Designing a small binder against a corrinoid adenosyltransferase

Let us begin with a lysine. It sits on a loop of our target, a corrinoid adenosyltransferase from Planctomycetota, and offers a positive charge, a long greasy stem and an accessible backbone. Our starting point is a 75-residue minibinder modelled against this loop and the helices nearby.

The target sequence is: MSVTTKKGDAGQTDLLFGERIDKDDIRIEIFGCLDECSSHIGMARSQLKEKRVNDFLEAVQRELFVIGAEIATFESNFGQLKKRIDESYVKRIEELIIEFEKEKNYEECCFYLPGENLCSTTLDVARTVTRRLERRLVTFKKRHLLTNNHIIPYANRLSDLLFILSRRYETQSIKV

The starting binder is: GLRSLLEGLPTDDPFYQIARPLMIYYLEMDGAEGDFDDENFSPEDIDNIVSILKEHARNSPELMARIEKYEKSRQ

Predicted structure:
Amino acid sequence: MSVTTKKGDAGQTDLLFGERIDKDDIRIEIFGCLDECSSHIGMARSQLKEKRVNDFLEAVQRELFVIGAEIATFESNFGQLKKRIDESYVKRIEELIIEFEKEKNYEECCFYLPGENLCSTTLDVARTVTRRLERRLVTFKKRHLLTNNHIIPYANRLSDLLFILSRRYETQSIKV
Amino acid sequence: GLRSLLEGLPTDDPFYQIARPLMIYYLEMDGAEGDFDDENFSPEDIDNIVSILKEHARNSPELMARIEKYEKSRQ
């Protein structure tokens, strides 16, 4: 039988554990968003024929683990992490965004509802989960728990890329 | 091995949910496949996982004892 302590109130040892549990709850929400995003990216990848994009998205799934490890780690232990998200990871996403904007099928797209094909639709779901991840990361930062200035920009750019890719892989929708 | 840190904990336990991403991270960083058995991690990676988990356990004598029991069995 598991019981979640719901107290935000004053002051016994149990309330200290409740406050620790509340911090762990935001981490748990972030881990859930990371896992959901990775799973939806994986589903899209299973249907992607464009190898370069498939490989890029696999690297993103691995980088989501890097984010997860840092979220699980207090600042005093950051020296124990072999890899953390830095500016180069954000720039790599930005470079692909710029490249695909030059090929810009999505400026020709009207407002189609998601659902035309599974790959495009799954990428759009991943986009929405990544936006939820970003909101949770902002909460984490507001609680003074996130010190890495590159993780929120990473999530923000990733959602932009997923939007662009969802447009790119819409193929045969009826344009009515 | 490291798996013993999770034994007996429900999967929704906060400690379980913090430890799992760390263990997956270190498996992934070294390209290892398999379970959370010590043979799949370098000794340094195990030390890093344990150090991070101790910080989460600092206000829980039960979790700290679990970590320390694992450390003793390792040596």

That lysine is the target's K82, and the binder's D30 and D45 form salt bridges with it. The binder's second helix lies across target residues I28, F31, F65 and A69, while its third follows the stretch from A72 to Q80.

Every structure and every effect on binding here is a computed estimate, presumably reasonable but never measured. Each round makes a replacement in the template, the best design so far, and only a predicted improvement is carried forward.

Round 1. We start with I52H, and the predicted effect on binding is unfavorable. In the binder's third helix, I52 rests against the target's T73 and N77. With histidine there, the model cannot place the binder reliably, so we have no new contacts to read. Perhaps a flat, polar ring fits poorly where a branched hydrocarbon sits.

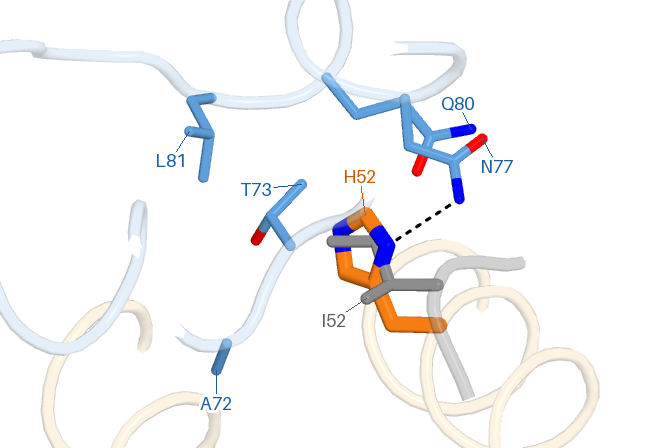
I52H near target residues T73, N77 and Q80, with the old side chain gray, the new one orange and the target's residues blue. Only one of the repeated predictions is pictured each time, with dashes for its possible hydrogen bonds; the text follows the consensus of the predictions, so the two can differ.

Round 2. Against the template, D12S is predicted to leave binding about the same. Position 12 lies in a binder loop, and neither aspartate nor serine keeps a lasting hold on the target, so the lost charge probably matters little.

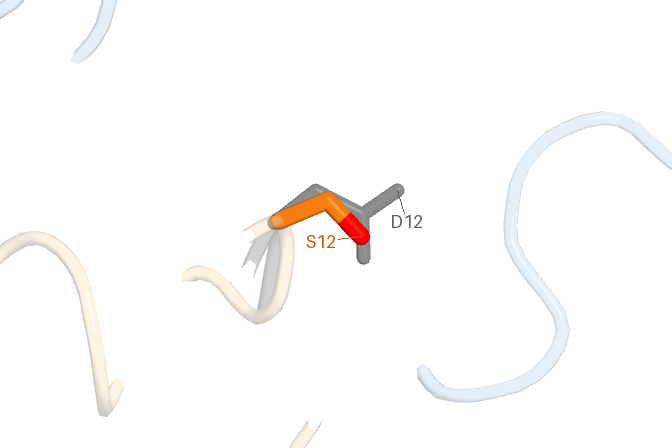
D12S, with the old binder laid onto the new pose and no target residue close enough to draw.

Round 3. With N48H in place, predicted binding stays level. From the third helix, N48 lies against the target's Q80 and hydrogen bonds to its backbone. Histidine keeps the packing and gives up the bond, which suggests that this bond is dispensable.

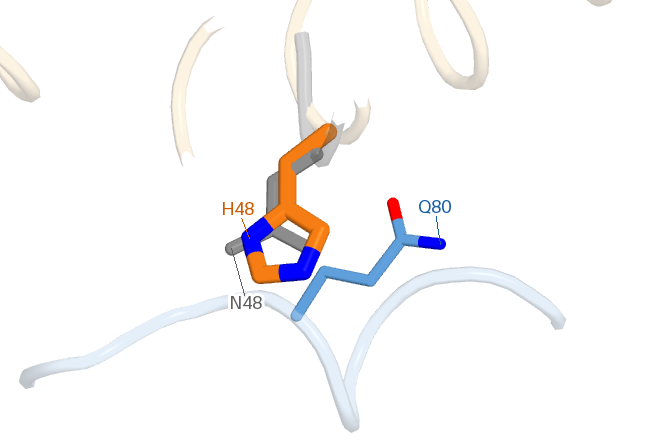
N48H beside the target's Q80.

Round 4. Next comes E28M, whose computed effect is favorable. In the second helix, E28 forms a salt bridge with the target's R62 and leans on F65. Methionine gives up the bridge and lies against both residues. A flexible, nonpolar chain plausibly suits the phenyl ring and the arginine's stem better than a carboxylate, which is costly to draw out of water. E28M enters the template.

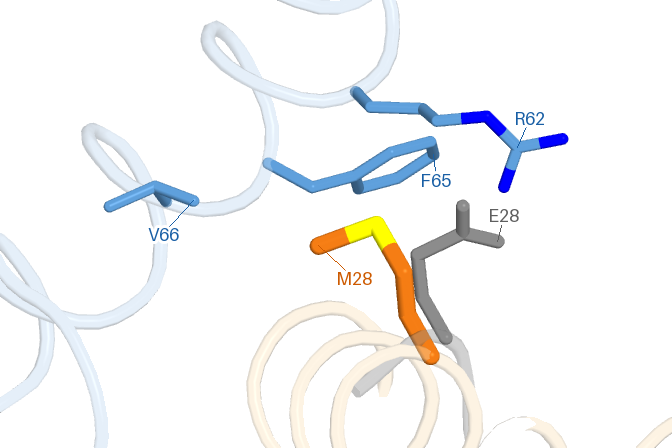
E28M with target residues R62, F65 and V66.

Round 5. D30G is expected to bind much as the template does. D30, in the second helix, pairs with the target's K82, and glycine makes no persistent contact at all. Exposed salt bridges often contribute little, and the binder's D45 may be partner enough for the lysine.

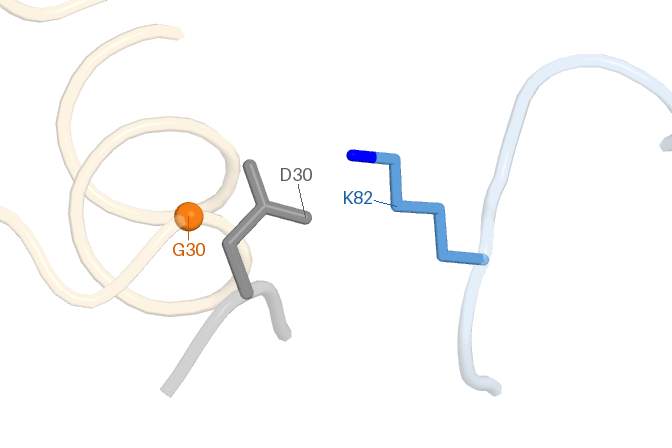
D30G and the target's K82.

Round 6. With Y25M, modelled binding falls. Y25 extends from the second helix to the target's V66, A69 and L81, and hydrogen bonds to the backbone of K82 and K83. Methionine meets F31 and G68 instead, and the whole pose shifts. The binder's M29 picks up A69, but L22 leaves A69 and A72, and I24 leaves F65. The tyrosine seems to hold this helix in register.

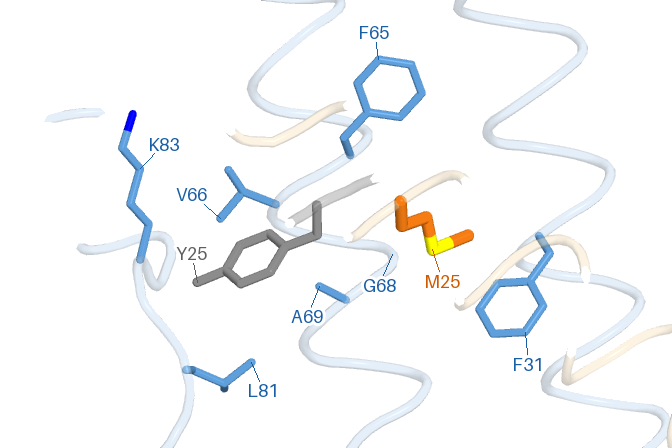
Y25M among target residues F31, V66, G68, A69, L81 and K83.

Round 7. Now Y26N, which is predicted to be neutral. Y26, also in the second helix, hydrogen bonds to the backbone of the target's Q80. Asparagine has no stable partner there, and the binder's I18 also loses touch with F31. This template apparently tolerates both losses.

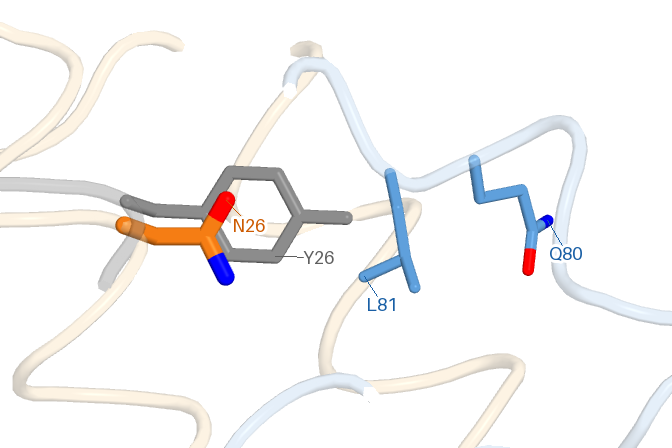
Y26N near the target's Q80 and L81.

Round 8. Compared with the template, L63A leaves predicted binding essentially unchanged. In the fourth helix, leucine only grazes the target's R20, and alanine only grazes L16. Elsewhere, the binder's F15, I18 and H56 gain contact with the target's F17, while H56 loses R27. These rearrangements bring no clear benefit, so we keep L63.

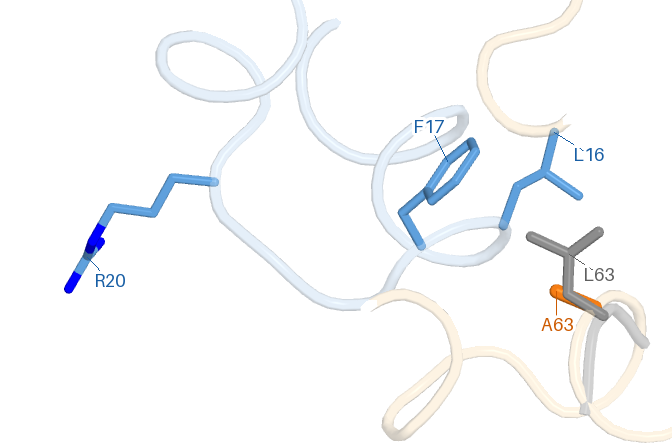
L63A with target residues L16, F17 and R20.

Round 9. With P21I in place, predicted binding rises. P21 sits in the second helix against the target's F31. Isoleucine keeps that contact and also reaches G68, while the binder's Y26 settles against K82. Glycine has no side chain, so a larger nonpolar group can plausibly fill the space above it. Removing a proline may also steady the helix. The template now carries P21I/E28M.

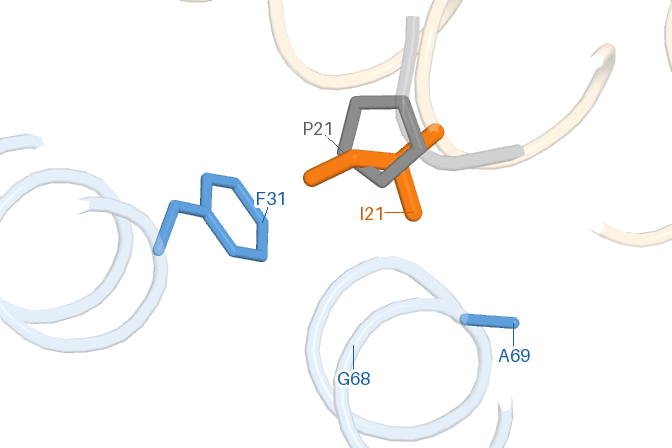
P21I with target residues F31, G68 and A69.

Round 10. The computed effect of D30N is neutral. The salt bridge to the target's K82 becomes a hydrogen bond. Taken with the glycine result, this suggests that position 30 does not need a charge.

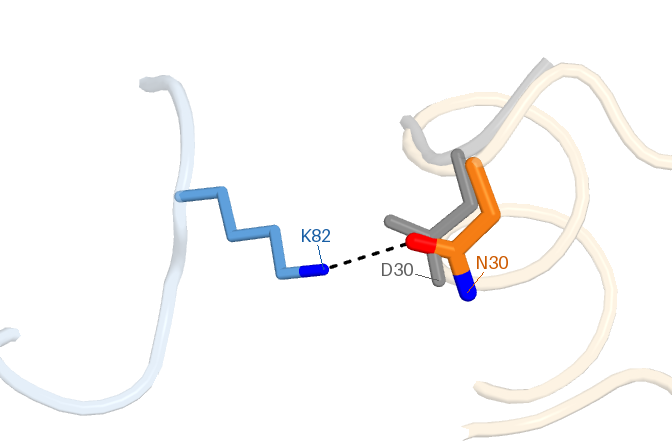
D30N beside the target's K82, with the old binder laid onto the new pose.

Round 11. Set against the template, I24V is expected to bind about equally well. Both side chains reach from the second helix to the target's F65. Valine is one carbon smaller, but it seems to cover the ring well enough.

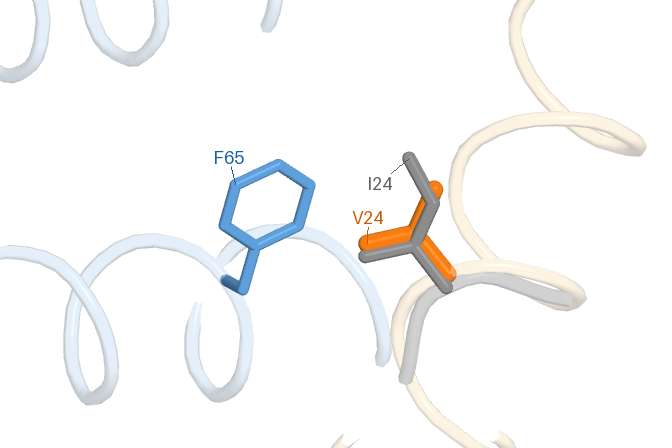
I24V against the target's F65.

Round 12. With Y25K, predicted binding falls sharply. Lysine still touches the target's A69 and bonds to the backbone of K83, but it loses V66, L81 and the backbone of K82. The binder's N48 also loses a hydrogen bond to Q80. A thin chain probably cannot fill the ring's space, and it brings a positive charge into nonpolar surroundings, next to the target's own lysines.

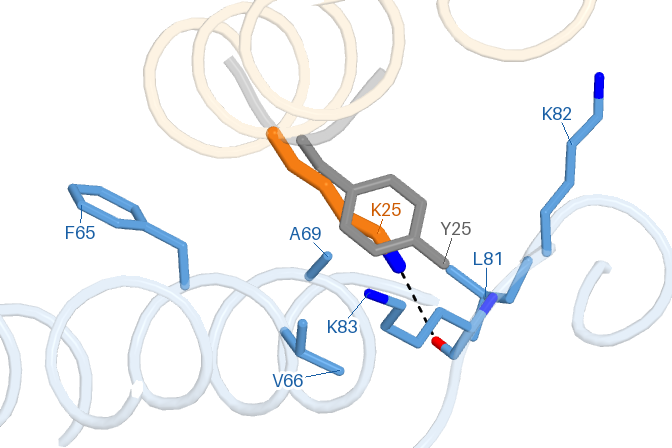
Y25K among target residues V66, A69, L81, K82 and K83.

Round 13. We turn to Q17L, which is neutral in the prediction. Q17, in the second helix, lies on the target's I28, and leucine touches both I28 and F31. The added nonpolar contact looks suitable, and the contacts do not tell us why it brings no gain.

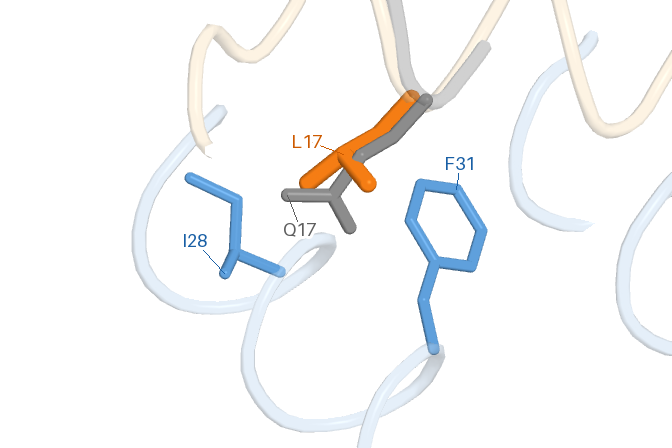
Q17L with the target's I28 and F31.

Round 14. D45S is predicted to leave the binder about as good as the template. In the third helix, D45 forms a salt bridge with the target's K82, which serine hardly reaches. The binder's Y26 also slips off that lysine. So either aspartate seems expendable on its own, though we have not removed both together.

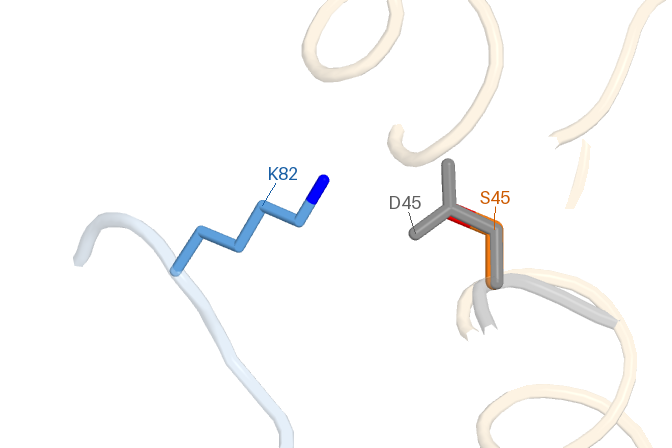
D45S and the target's K82, with the old binder laid onto the new pose.

Round 15. With Y26H in place, computed binding drops. In this template, Y26 bonds to the backbone of the target's Q80 and rests on K82. Histidine only brushes them, and the binder's N48 loses a hydrogen bond to Q80. Yet Y26N also gave up the backbone bond, at no evident cost. That was before P21I, so the tyrosine may matter more now, but the contacts do not settle it.

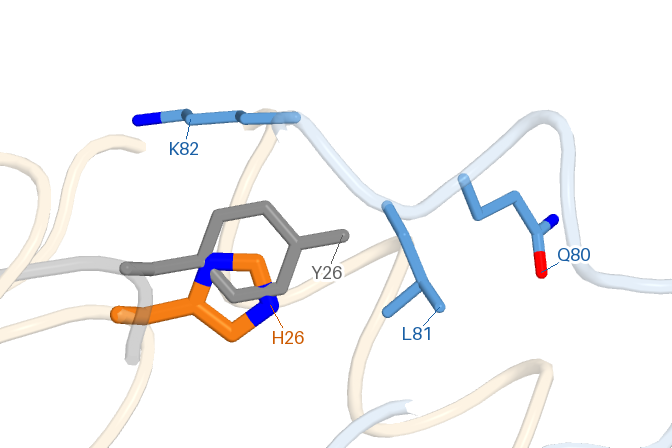
Y26H near target residues Q80, L81 and K82.

Round 16. For Y25I, the predicted effect is strongly unfavorable. Isoleucine touches the target's F65, G68 and A69, losing V66, L81 and the backbone bonds to K82 and K83. The pose shifts, pulling the binder's I21 off G68, I24 off F65 and Y26 off the backbone of Q80. Like methionine and lysine, isoleucine seems unable to supply both a broad ring and a polar tip that reaches the loop.

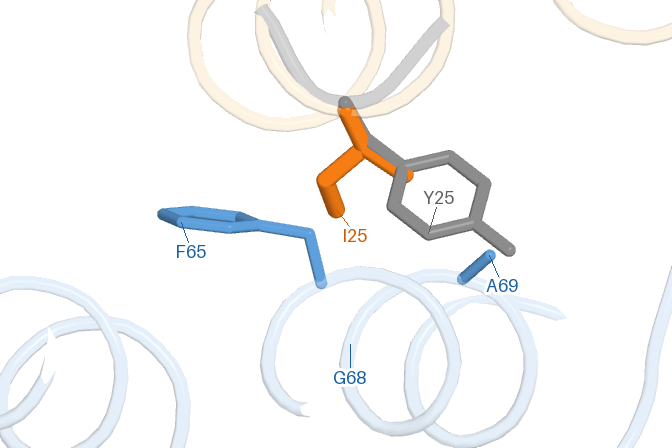
Y25I with target residues F65, G68 and A69, the old binder laid onto the new pose.

Round 17. Against the template, H56Q is predicted to make little difference. From the third helix, H56 bonds to the backbone of the target's A72 and rests on F74. Glutamine does the same and adds a hydrogen bond to R27, while the binder's N48 loses its bond to the backbone of Q80. Either polar side chain appears to serve.

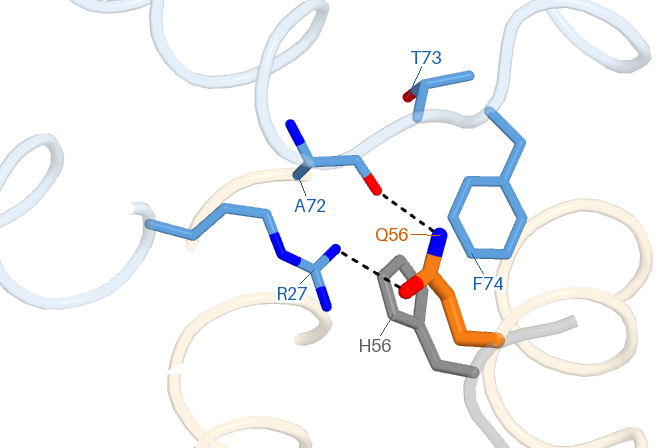
H56Q with target residues R27, A72 and F74.

Round 18. With E55M, expected binding holds steady. In the third helix, glutamate and methionine both lie against the target's F74. The same exchange helps at position 28, but here methionine finds no additional residue to pack against, which may explain the difference.

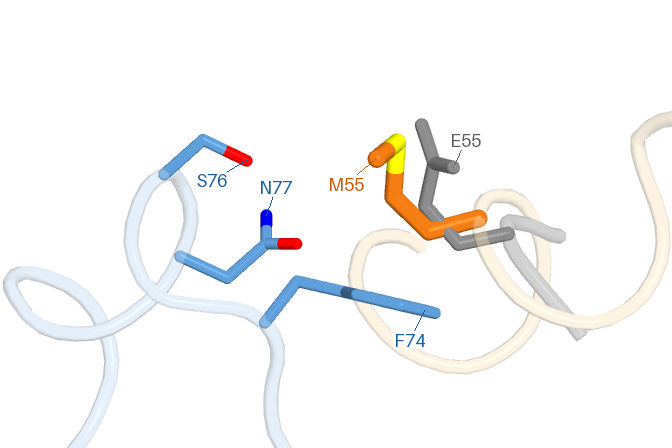
E55M beside target residues F74, S76 and N77.

The best design overall is therefore P21I/E28M, and it is predicted to bind far better than the start, with a confidently modelled interface.

Its sequence is: GLRSLLEGLPTDDPFYQIARILMIYYLMMDGAEGDFDDENFSPEDIDNIVSILKEHARNSPELMARIEKYEKSRQ

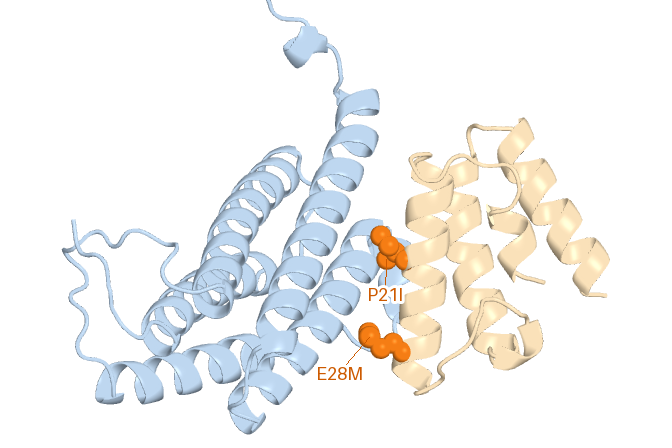
The whole final complex, with the target pale blue, the binder pale orange and the changed side chains, I21 and M28, as orange spheres.

So what does this target want? Above all, the predictions favor a tyrosine at binder position 25, packed against the target's V66, A69 and L81 and bonded to the backbone of K82 and K83. Along the same helix, they favor nonpolar side chains: isoleucine at 21 over F31 and G68, methionine at 28 over R62 and F65, and isoleucine or valine at 24 against F65. They also support keeping the binder's Y26 beside Q80 and K82, and its I52 against T73 and N77.

The polar contacts are more forgiving. Histidine or glutamine serves at binder position 56, asparagine or histidine at 48, and either salt bridge to the target's K82 can go singly. The predictions argue against methionine, lysine or isoleucine at 25, and against histidine at 26 or 52. They show no reward for extra hydrophobicity at 17 or 55, and favor spending it on the target's helical face, from F31 across to F65 and R62.